# Mutating a minibinder against an archaeal cupin

The target is a cupin type-2 domain-containing protein from unclassified Candidatus Bathyarchaeota, possibly just one domain of it: MDTEEMTMFEGVWGEMHVEYDIFKKRFDVTPLLKGLPNDRDPCPHWGIVLKGQVTMMVGGKKEIVKAGDAYYAPPGHSGIFEAGTELWEFSPNDKLKKSMEVMMRNMEAMSKKK

The starting design is a 77-residue minibinder: QEVLIFKMEEKDLKELNKELKEKFFEGENIDSEELAKILAKYLKRAKRKNSNESSEYIFILFAAAAGIDAKDIFEEN

This is the structural model for those sequences.
């Protein structure tokens, strides 16, 4: 996937979904989570930030993940990716596909309103 | 539940990134057990931010999510 906002390379390694992401612009995933449980991502993520930073939000708390950090984002999270962020992210494939289906539907709906 | 953050040494980060890119872009697909072993090789050295605790807990969670035995991960290291 290659959009104005980001480039995503994705694959499946056994039971795990694998992503290599490059964010061209600041990207807040929160509006895309509408319709998931509590409007948050129930899919856990393991990640490694190569460049930039991510604000991870869960349970009303924010954590800043910076270049050089590995992270675990538990179920019920959201995130804001700053422009220039580059990272690897791993997730249970079955859970990731369910969350992505909702996020892609919301993204398409927001594009049609423009 | 909360976000867990572990700082990696620059050398380990560069080596991990190189290995992941080689497998993902240039190699054949691997399975979840091989991915876990790659991650464990580098993330065992990582320290939780604000403490000296190892990243062992994050590997146990990963193994559970991937459906693999954590023993197989630790025996390779």
């Amino acid at each position: 996937m290659d959009t104005e906002e980001m480039t995503m390379f994705e694959g499946v390694w056994g039971e795990m979904h694998v992503e290599y992401d490059i964010f061209k612009k600041r990207f807040d995933v929160t509006p895309l989570l509408k319709g998931l449980p509590n409007d948050r991502d129930p899919c856990p993520h393991w990640g490694i930030v190569l460049k930039g930073q991510v604000t991870m939000m869960v349970g009303g708390k924010k954590e800043i993940v910076k270049a050089g950090d590995a992270y675990y984002a538990p179920p019920g999270h959201s995130g804001i990716f700053e422009a220039g962020t580059e990272l690897w992210e791993f997730s249970p494939n079955d859970k990731l596909k369910k969350s992505m289906e909702v996020m892609m539907r919301n993204m398409e709906a927001m594009s049609k309103k423009k | 539940q909360e976000v867990l953050i572990f700082k990696m040494e620059e050398k380990d980060l560069k080596e991990l990134n190189k290995e992941l890119k080689e497998k993902f872009f240039e190699g054949e697909n691997i399975d979840s057990e091989e991915l876990a072993k790659i991650l464990a090789k580098y993330l065992k050295r990582a320290k939780r931010k604000n403490s000296n605790e190892s990243s062992e807990y994050i590997f146990i969670l990963f193994a559970a999510a991937a459906g693999i035995d954590a023993k197989d991960i630790f025996e390779e290291n």

The site consists mostly of strands. The binder's own strand pairs with the backbone of target Gly68, Ala70 and Tyr72, while its three helices cover an aromatic surface that includes target Trp13, Trp46, Trp88 and Phe90. All structures and binding outcomes here are computed, not measured. Each round mutates the best design so far, called the reference, and is compared with it.

1. What does Leu20His do in the binder's first helix? Predicted affinity decreases sharply. The leucine rests against target Trp13, Trp88 and Phe90, whereas histidine only grazes Trp88. A polar ring is probably a poor substitute among these hydrophobic side chains.

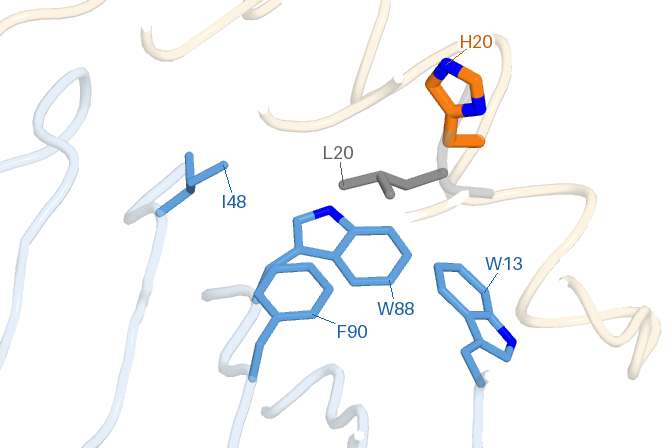
Leu20His beside target Trp13, Trp88 and Phe90, with the old side chain gray, the new one orange and target residues blue. Each close-up shows one of several predicted models, with close polar atoms joined by dashes; only those that persist from model to model count as bonds in the text.

2. How does Lys21Met/Asp31Ser/Ile58Trp fare? It is predicted to improve binding and becomes the reference. In the binder's third helix, Trp58 retains the isoleucine's contacts with target Trp46 and Tyr72 and adds a hydrogen bond to the backbone of target Tyr71, something an isoleucine side chain cannot do. Binder Met21 still lies against target Tyr20 and Trp88 but gives up the hydrogen bond to Tyr20, and loop position 31 stays peripheral. The new bond may help, though no mutation is isolated here.

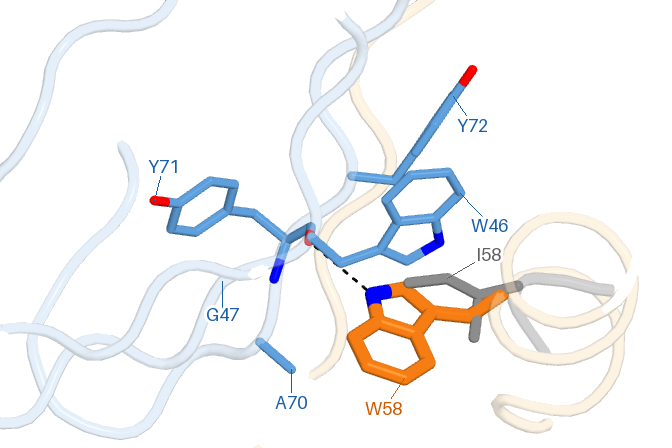
Ile58Trp with target Trp46, Tyr71 and Tyr72.

3. What follows from Leu13Phe/Met21Leu/Ser32Ile? A large decrease in predicted affinity. Binder positions 13 and 21 keep their partners. In the second helix, however, Ser32 hydrogen bonds to the backbone of target Trp13 and Glu15, and isoleucine trades that for packing against target Met16. Losing this polar anchor is a plausible cause.

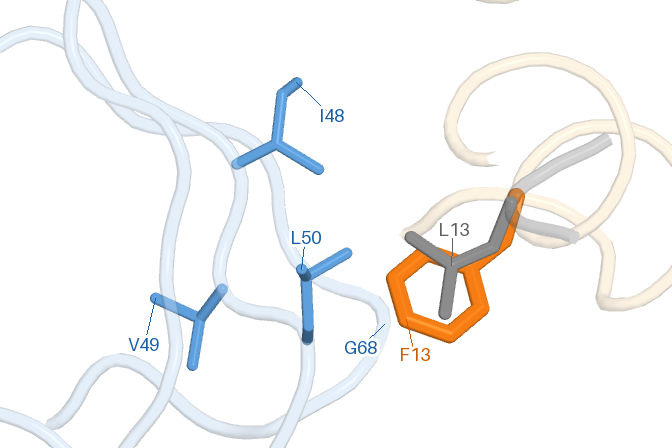
Leu13Phe among target Ile48, Val49, Leu50 and Gly68.

4. Does Phe6Tyr, in the binder's strand, make a difference? Predicted affinity increases, and the tyrosine is carried forward. Both residues pair with target Ala70 through the backbone, so the contacts do not explain the benefit of the added hydroxyl.

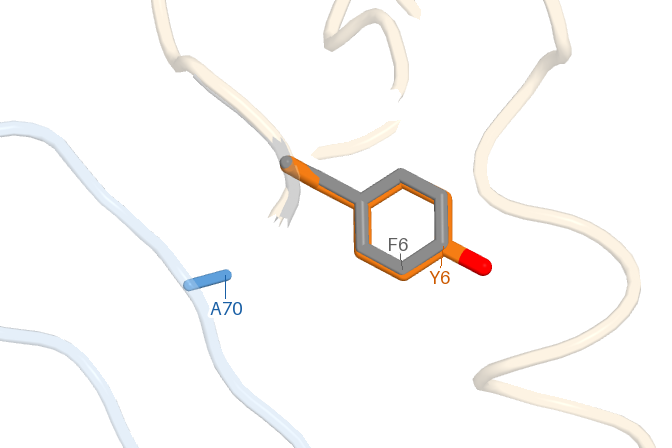
Phe6Tyr next to target Ala70.

5. What about Asn29Asp, in the loop after the first helix? Predicted affinity is about the same, and the reference stays. Either side chain leans on target Trp13, suggesting that this contact tolerates a negative charge of similar shape.

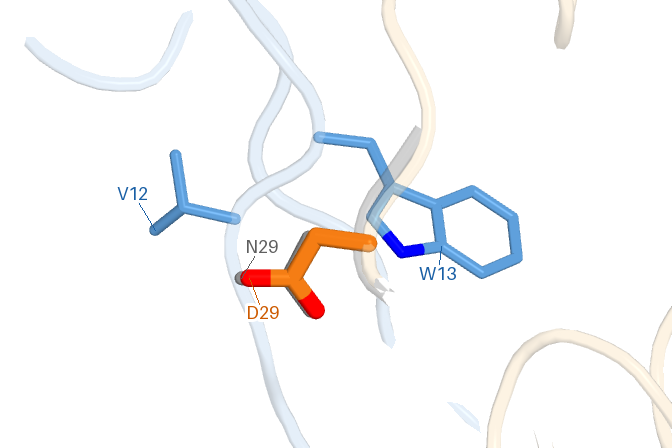
Asn29Asp near target Val12 and Trp13.

6. How does the binder respond to Glu2Ile/Lys23Leu/Phe24Ala? Predicted binding hardly changes, and the mutations are not kept. Binder Phe24 spans target Phe9, Glu10, Gly11, Trp13, Val18 and Trp88, while alanine reaches only Phe9. Positions 2 and 23 keep their neighbors. New hydrogen bonds from binder Ser32 to the backbone of target Trp13 and Met16 may compensate, or the ring may matter less than its footprint suggests.

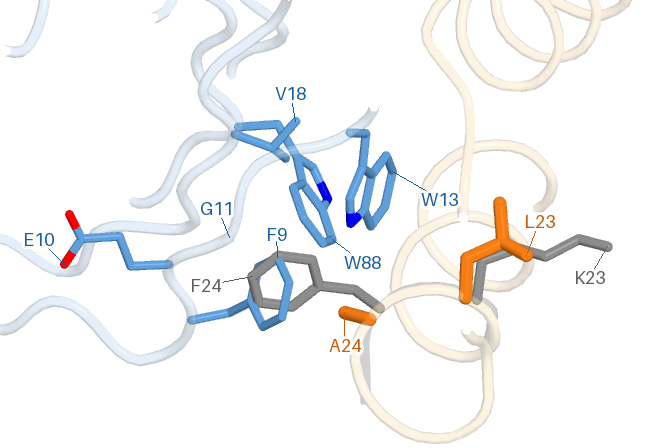
Phe24Ala and Lys23Leu with target Phe9, Trp13, Val18 and Trp88.

7. What is the effect of Glu2Lys/Leu35Arg/Leu39Phe? It is predicted to impair binding severely. In the binder's second helix, Arg35 keeps target Trp13 but exchanges Phe90 for Gly14. Binder Phe39 spreads beyond target Phe90 to Trp13, Met16 and Val18, while position 2 stays at the margin. Added charge and bulk may disturb this hydrophobic patch despite the wider contact.

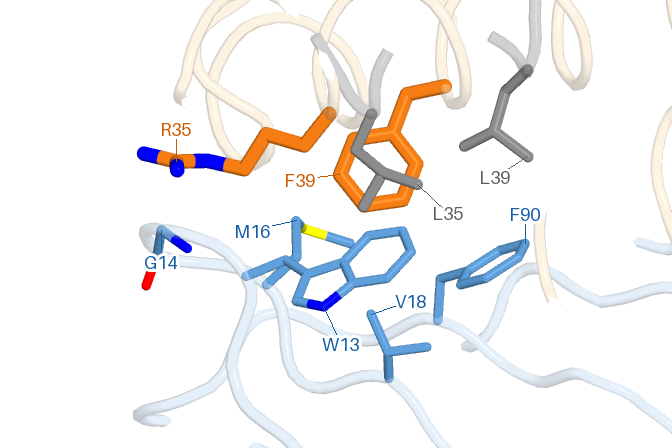
Leu39Phe and Leu35Arg near target Trp13, Met16 and Phe90, with the old binder laid onto the new pose.

8. Where does Gln1Met/Leu16Glu/Ser32Tyr lead? Predicted affinity decreases steeply. The variant cannot be placed reliably on the target, so its contacts are unknown. In the reference, binder Leu16 sits against target Ile48, binder Ser32 lies close to the target's Trp13 to Met16 stretch, and Gln1 is peripheral. A charge beside the isoleucine or a large ring beside that stretch could each be costly.

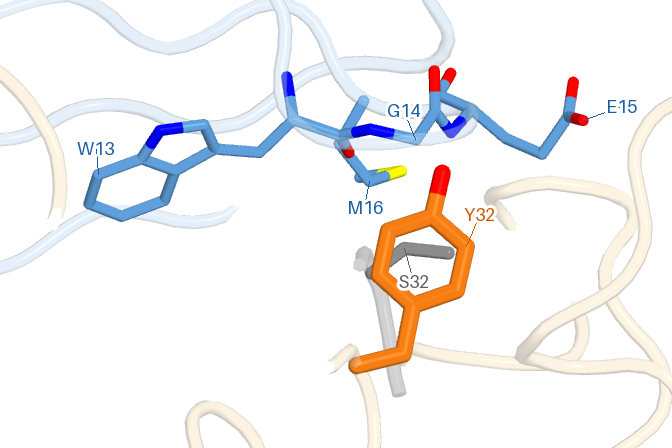
Ser32Tyr laid onto the earlier design's pose, beside target Trp13 through Met16.

9. What happens with Glu2Ile/Leu39Phe/Leu61Trp? This set is predicted to impair binding greatly. The mutated positions keep their partners, including target Phe90 for Phe39 and target Trp46 and Tyr72 for Trp61 in the third helix. Elsewhere, binder Lys7 loses a salt bridge to target Asp69, and binder Trp58 leaves target Tyr72. The larger rings may displace their neighbors, though the contacts give no clear cause.

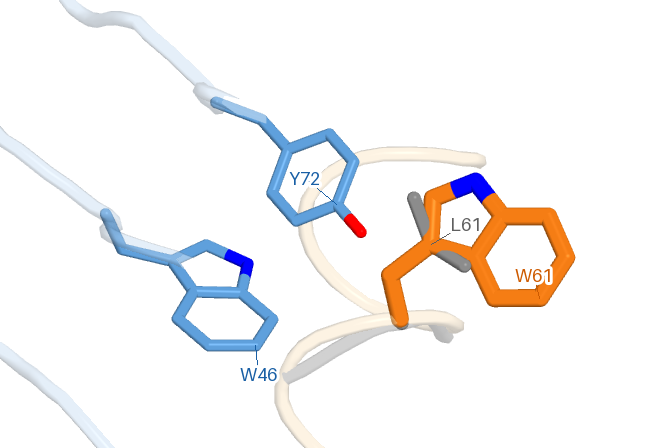
Leu61Trp against target Trp46 and Tyr72.

10. Does Glu26Lys/Glu33Leu/Asn50Gly change anything? Predicted affinity increases, making this the new reference. These positions, in the first helix, second helix and a loop, have no steady target contact before or after. Binder Glu28 gains a backbone hydrogen bond to target Trp13, while packing is lost between binder Asn29 and that tryptophan and between binder Trp58 and target Tyr72. The benefit is presumably indirect, perhaps through charge or backbone shape.

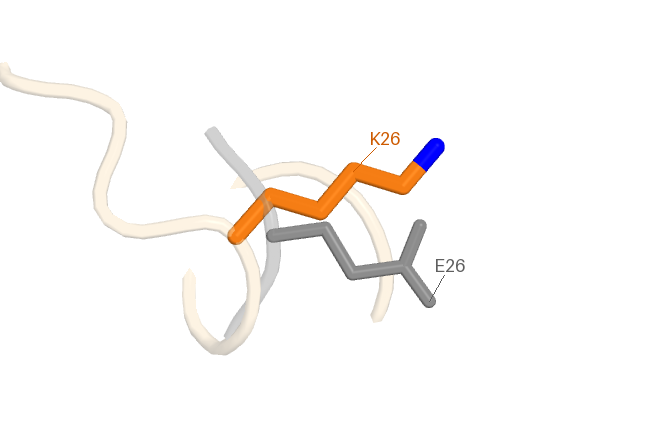
Glu26Lys, with no target residue close enough to draw.

11. How does Ile5Val/Ala36Gly/Trp58Phe compare? Predicted affinity holds level, and the reference stands. Binder Val5 keeps target Asp69 and swaps Val65 for Glu63, while position 36 stays off the interface. Binder Phe58 lacks the hydrogen bond to target Tyr71 but nestles against Trp46, Tyr71 and Tyr72. Aromatic packing may therefore suffice without the bond gained in round 2.

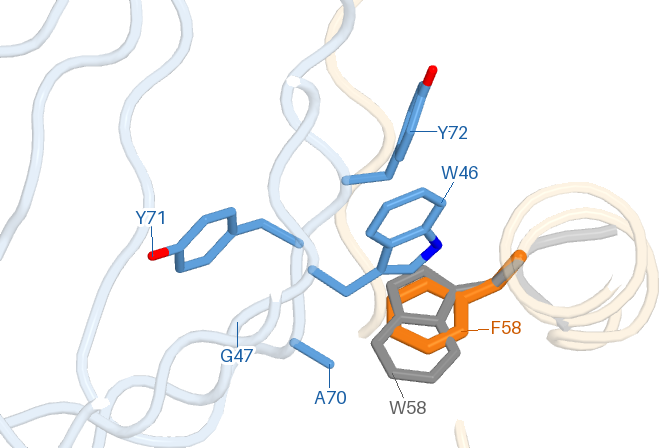
Trp58Phe with target Trp46, Tyr71 and Tyr72.

12. What comes of Met21Ile/Ser31Leu/Lys49Met? Predicted affinity decreases markedly. Binder Ile21 loses target Tyr20 and only brushes Trp88. In the binder's loops, Leu31 presses onto target Trp13 and Met16, and Met49 loses a faint contact with target Glu63 and Ile64. The whole pose shifts, and binder Leu20 and Lys23 come off target Trp13, possibly displaced by the new leucine.

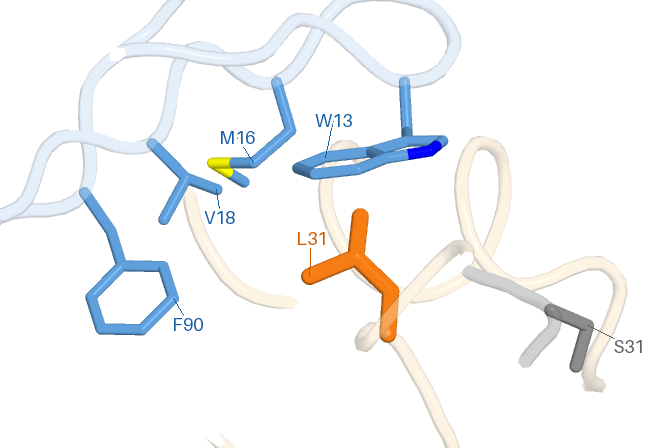
Ser31Leu near target Trp13 and Met16, with the old binder laid onto the new pose.

13. And Ile5Tyr/Leu13Phe/Ser32Arg? The combination is predicted to impair binding substantially. Binder Tyr5 adds hydrogen bonds to target Asp69 and the Lys66 backbone, and binder Phe13 additionally reaches target Ile48 and Val49. But binder Arg32 merely rests on target Gly14, without the serine's hydrogen bonds. This echoes round 3, although both rounds also contain Leu13Phe, which could share the blame.

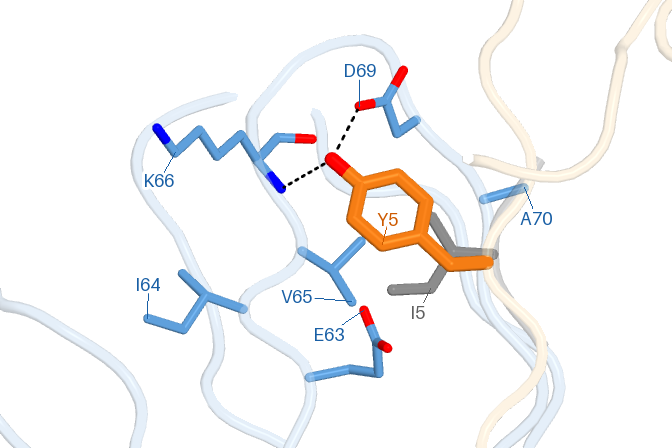
Ile5Tyr beside target Ile64, Val65, Lys66 and Asp69.

14. What does Ile5Val/Lys7Arg/Asn77Gln do? Predicted binding is essentially unchanged, so the reference remains. Binder Val5 again moves from target Val65 to Glu63, binder Arg7 preserves the salt bridge to target Asp69, and the terminal position 77 has no steady partner. The strand appears to accept conservative substitutions.

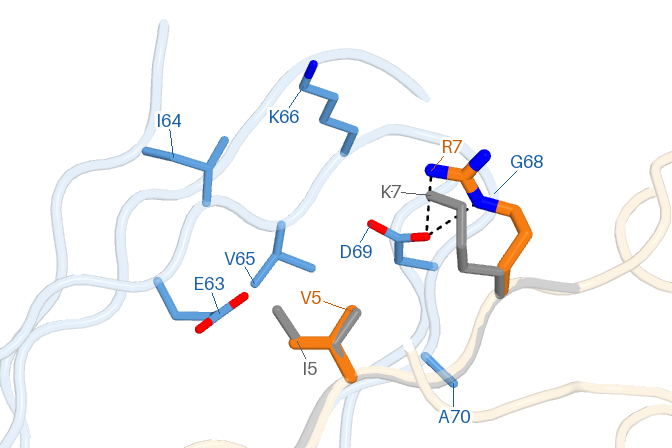
Ile5Val and Lys7Arg with target Glu63, Val65 and Asp69.

15. How does Tyr6Asn/Met21Lys/Ile30Ala turn out? Predicted affinity decreases. Binder Asn6 still pairs with target Ala70, binder Ala30 keeps target Trp13 and Gly14, and binder Lys21 regains its hydrogen bond to target Tyr20. These contacts do not explain the loss, although round 4 makes the tyrosine's removal a suspect.

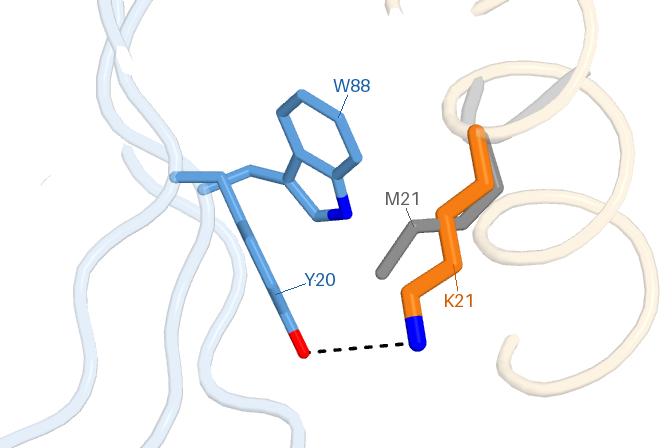
Met21Lys beside target Tyr20 and Trp88.

16. What does Met21Val do alone? Predicted affinity stays about the same, and methionine is retained. Valine loses target Tyr20 and scarcely reaches Trp88, but binder Phe25 now meets that tryptophan, perhaps compensating. The similar loss of contact in round 12 was therefore probably not the main problem there.

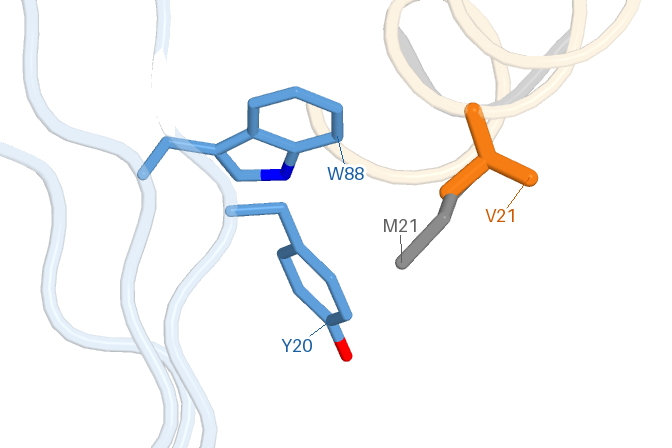
Met21Val beside target Tyr20 and Trp88.

The best design is the reference from round 10, carrying Phe6Tyr/Lys21Met/Glu26Lys/Asp31Ser/Glu33Leu/Asn50Gly/Ile58Trp. Its interface is confidently modelled, and it is predicted to bind far better than the start: QEVLIYKMEEKDLKELNKELMEKFFKGENISSLELAKILAKYLKRAKRKGSNESSEYWFILFAAAAGIDAKDIFEEN

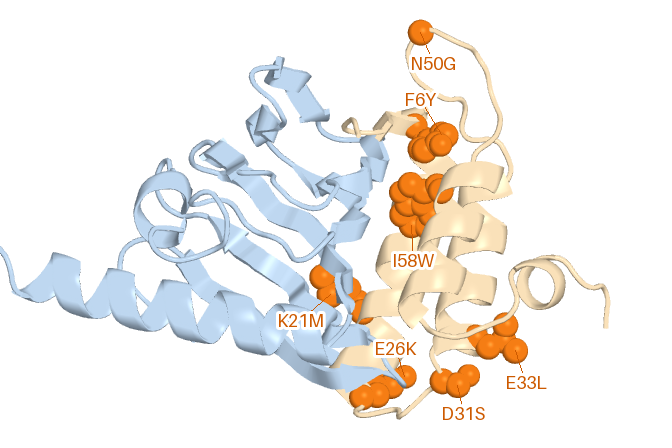
The final complex, with the target pale blue, the binder pale orange and side chains that differ from the start as orange spheres.

For this target, the predictions favor a paired strand alongside helices with hydrophobic faces. Binder positions 4, 6 and 8 supply the backbone pairing, with tyrosine preferred at 6 and either lysine or arginine at 7 facing target Asp69. Binder Leu20, against target Trp13 and Trp88, has the clearest evidence as a hydrophobic anchor. Tryptophan or phenylalanine suits binder position 58 beside target Trp46 and Tyr71, while positions 21, 24 and 29 tolerate some change.

The predictions also favor small polar residues at binder positions 31 and 32, near the target's Trp13 to Met16 stretch, and leucines at 13, 16, 35, 39 and 61, although these preferences come only from combined mutations. They argue against polar or charged replacements for the interface leucines, and against extra bulk at those leucines or the two serines, even when it adds contacts.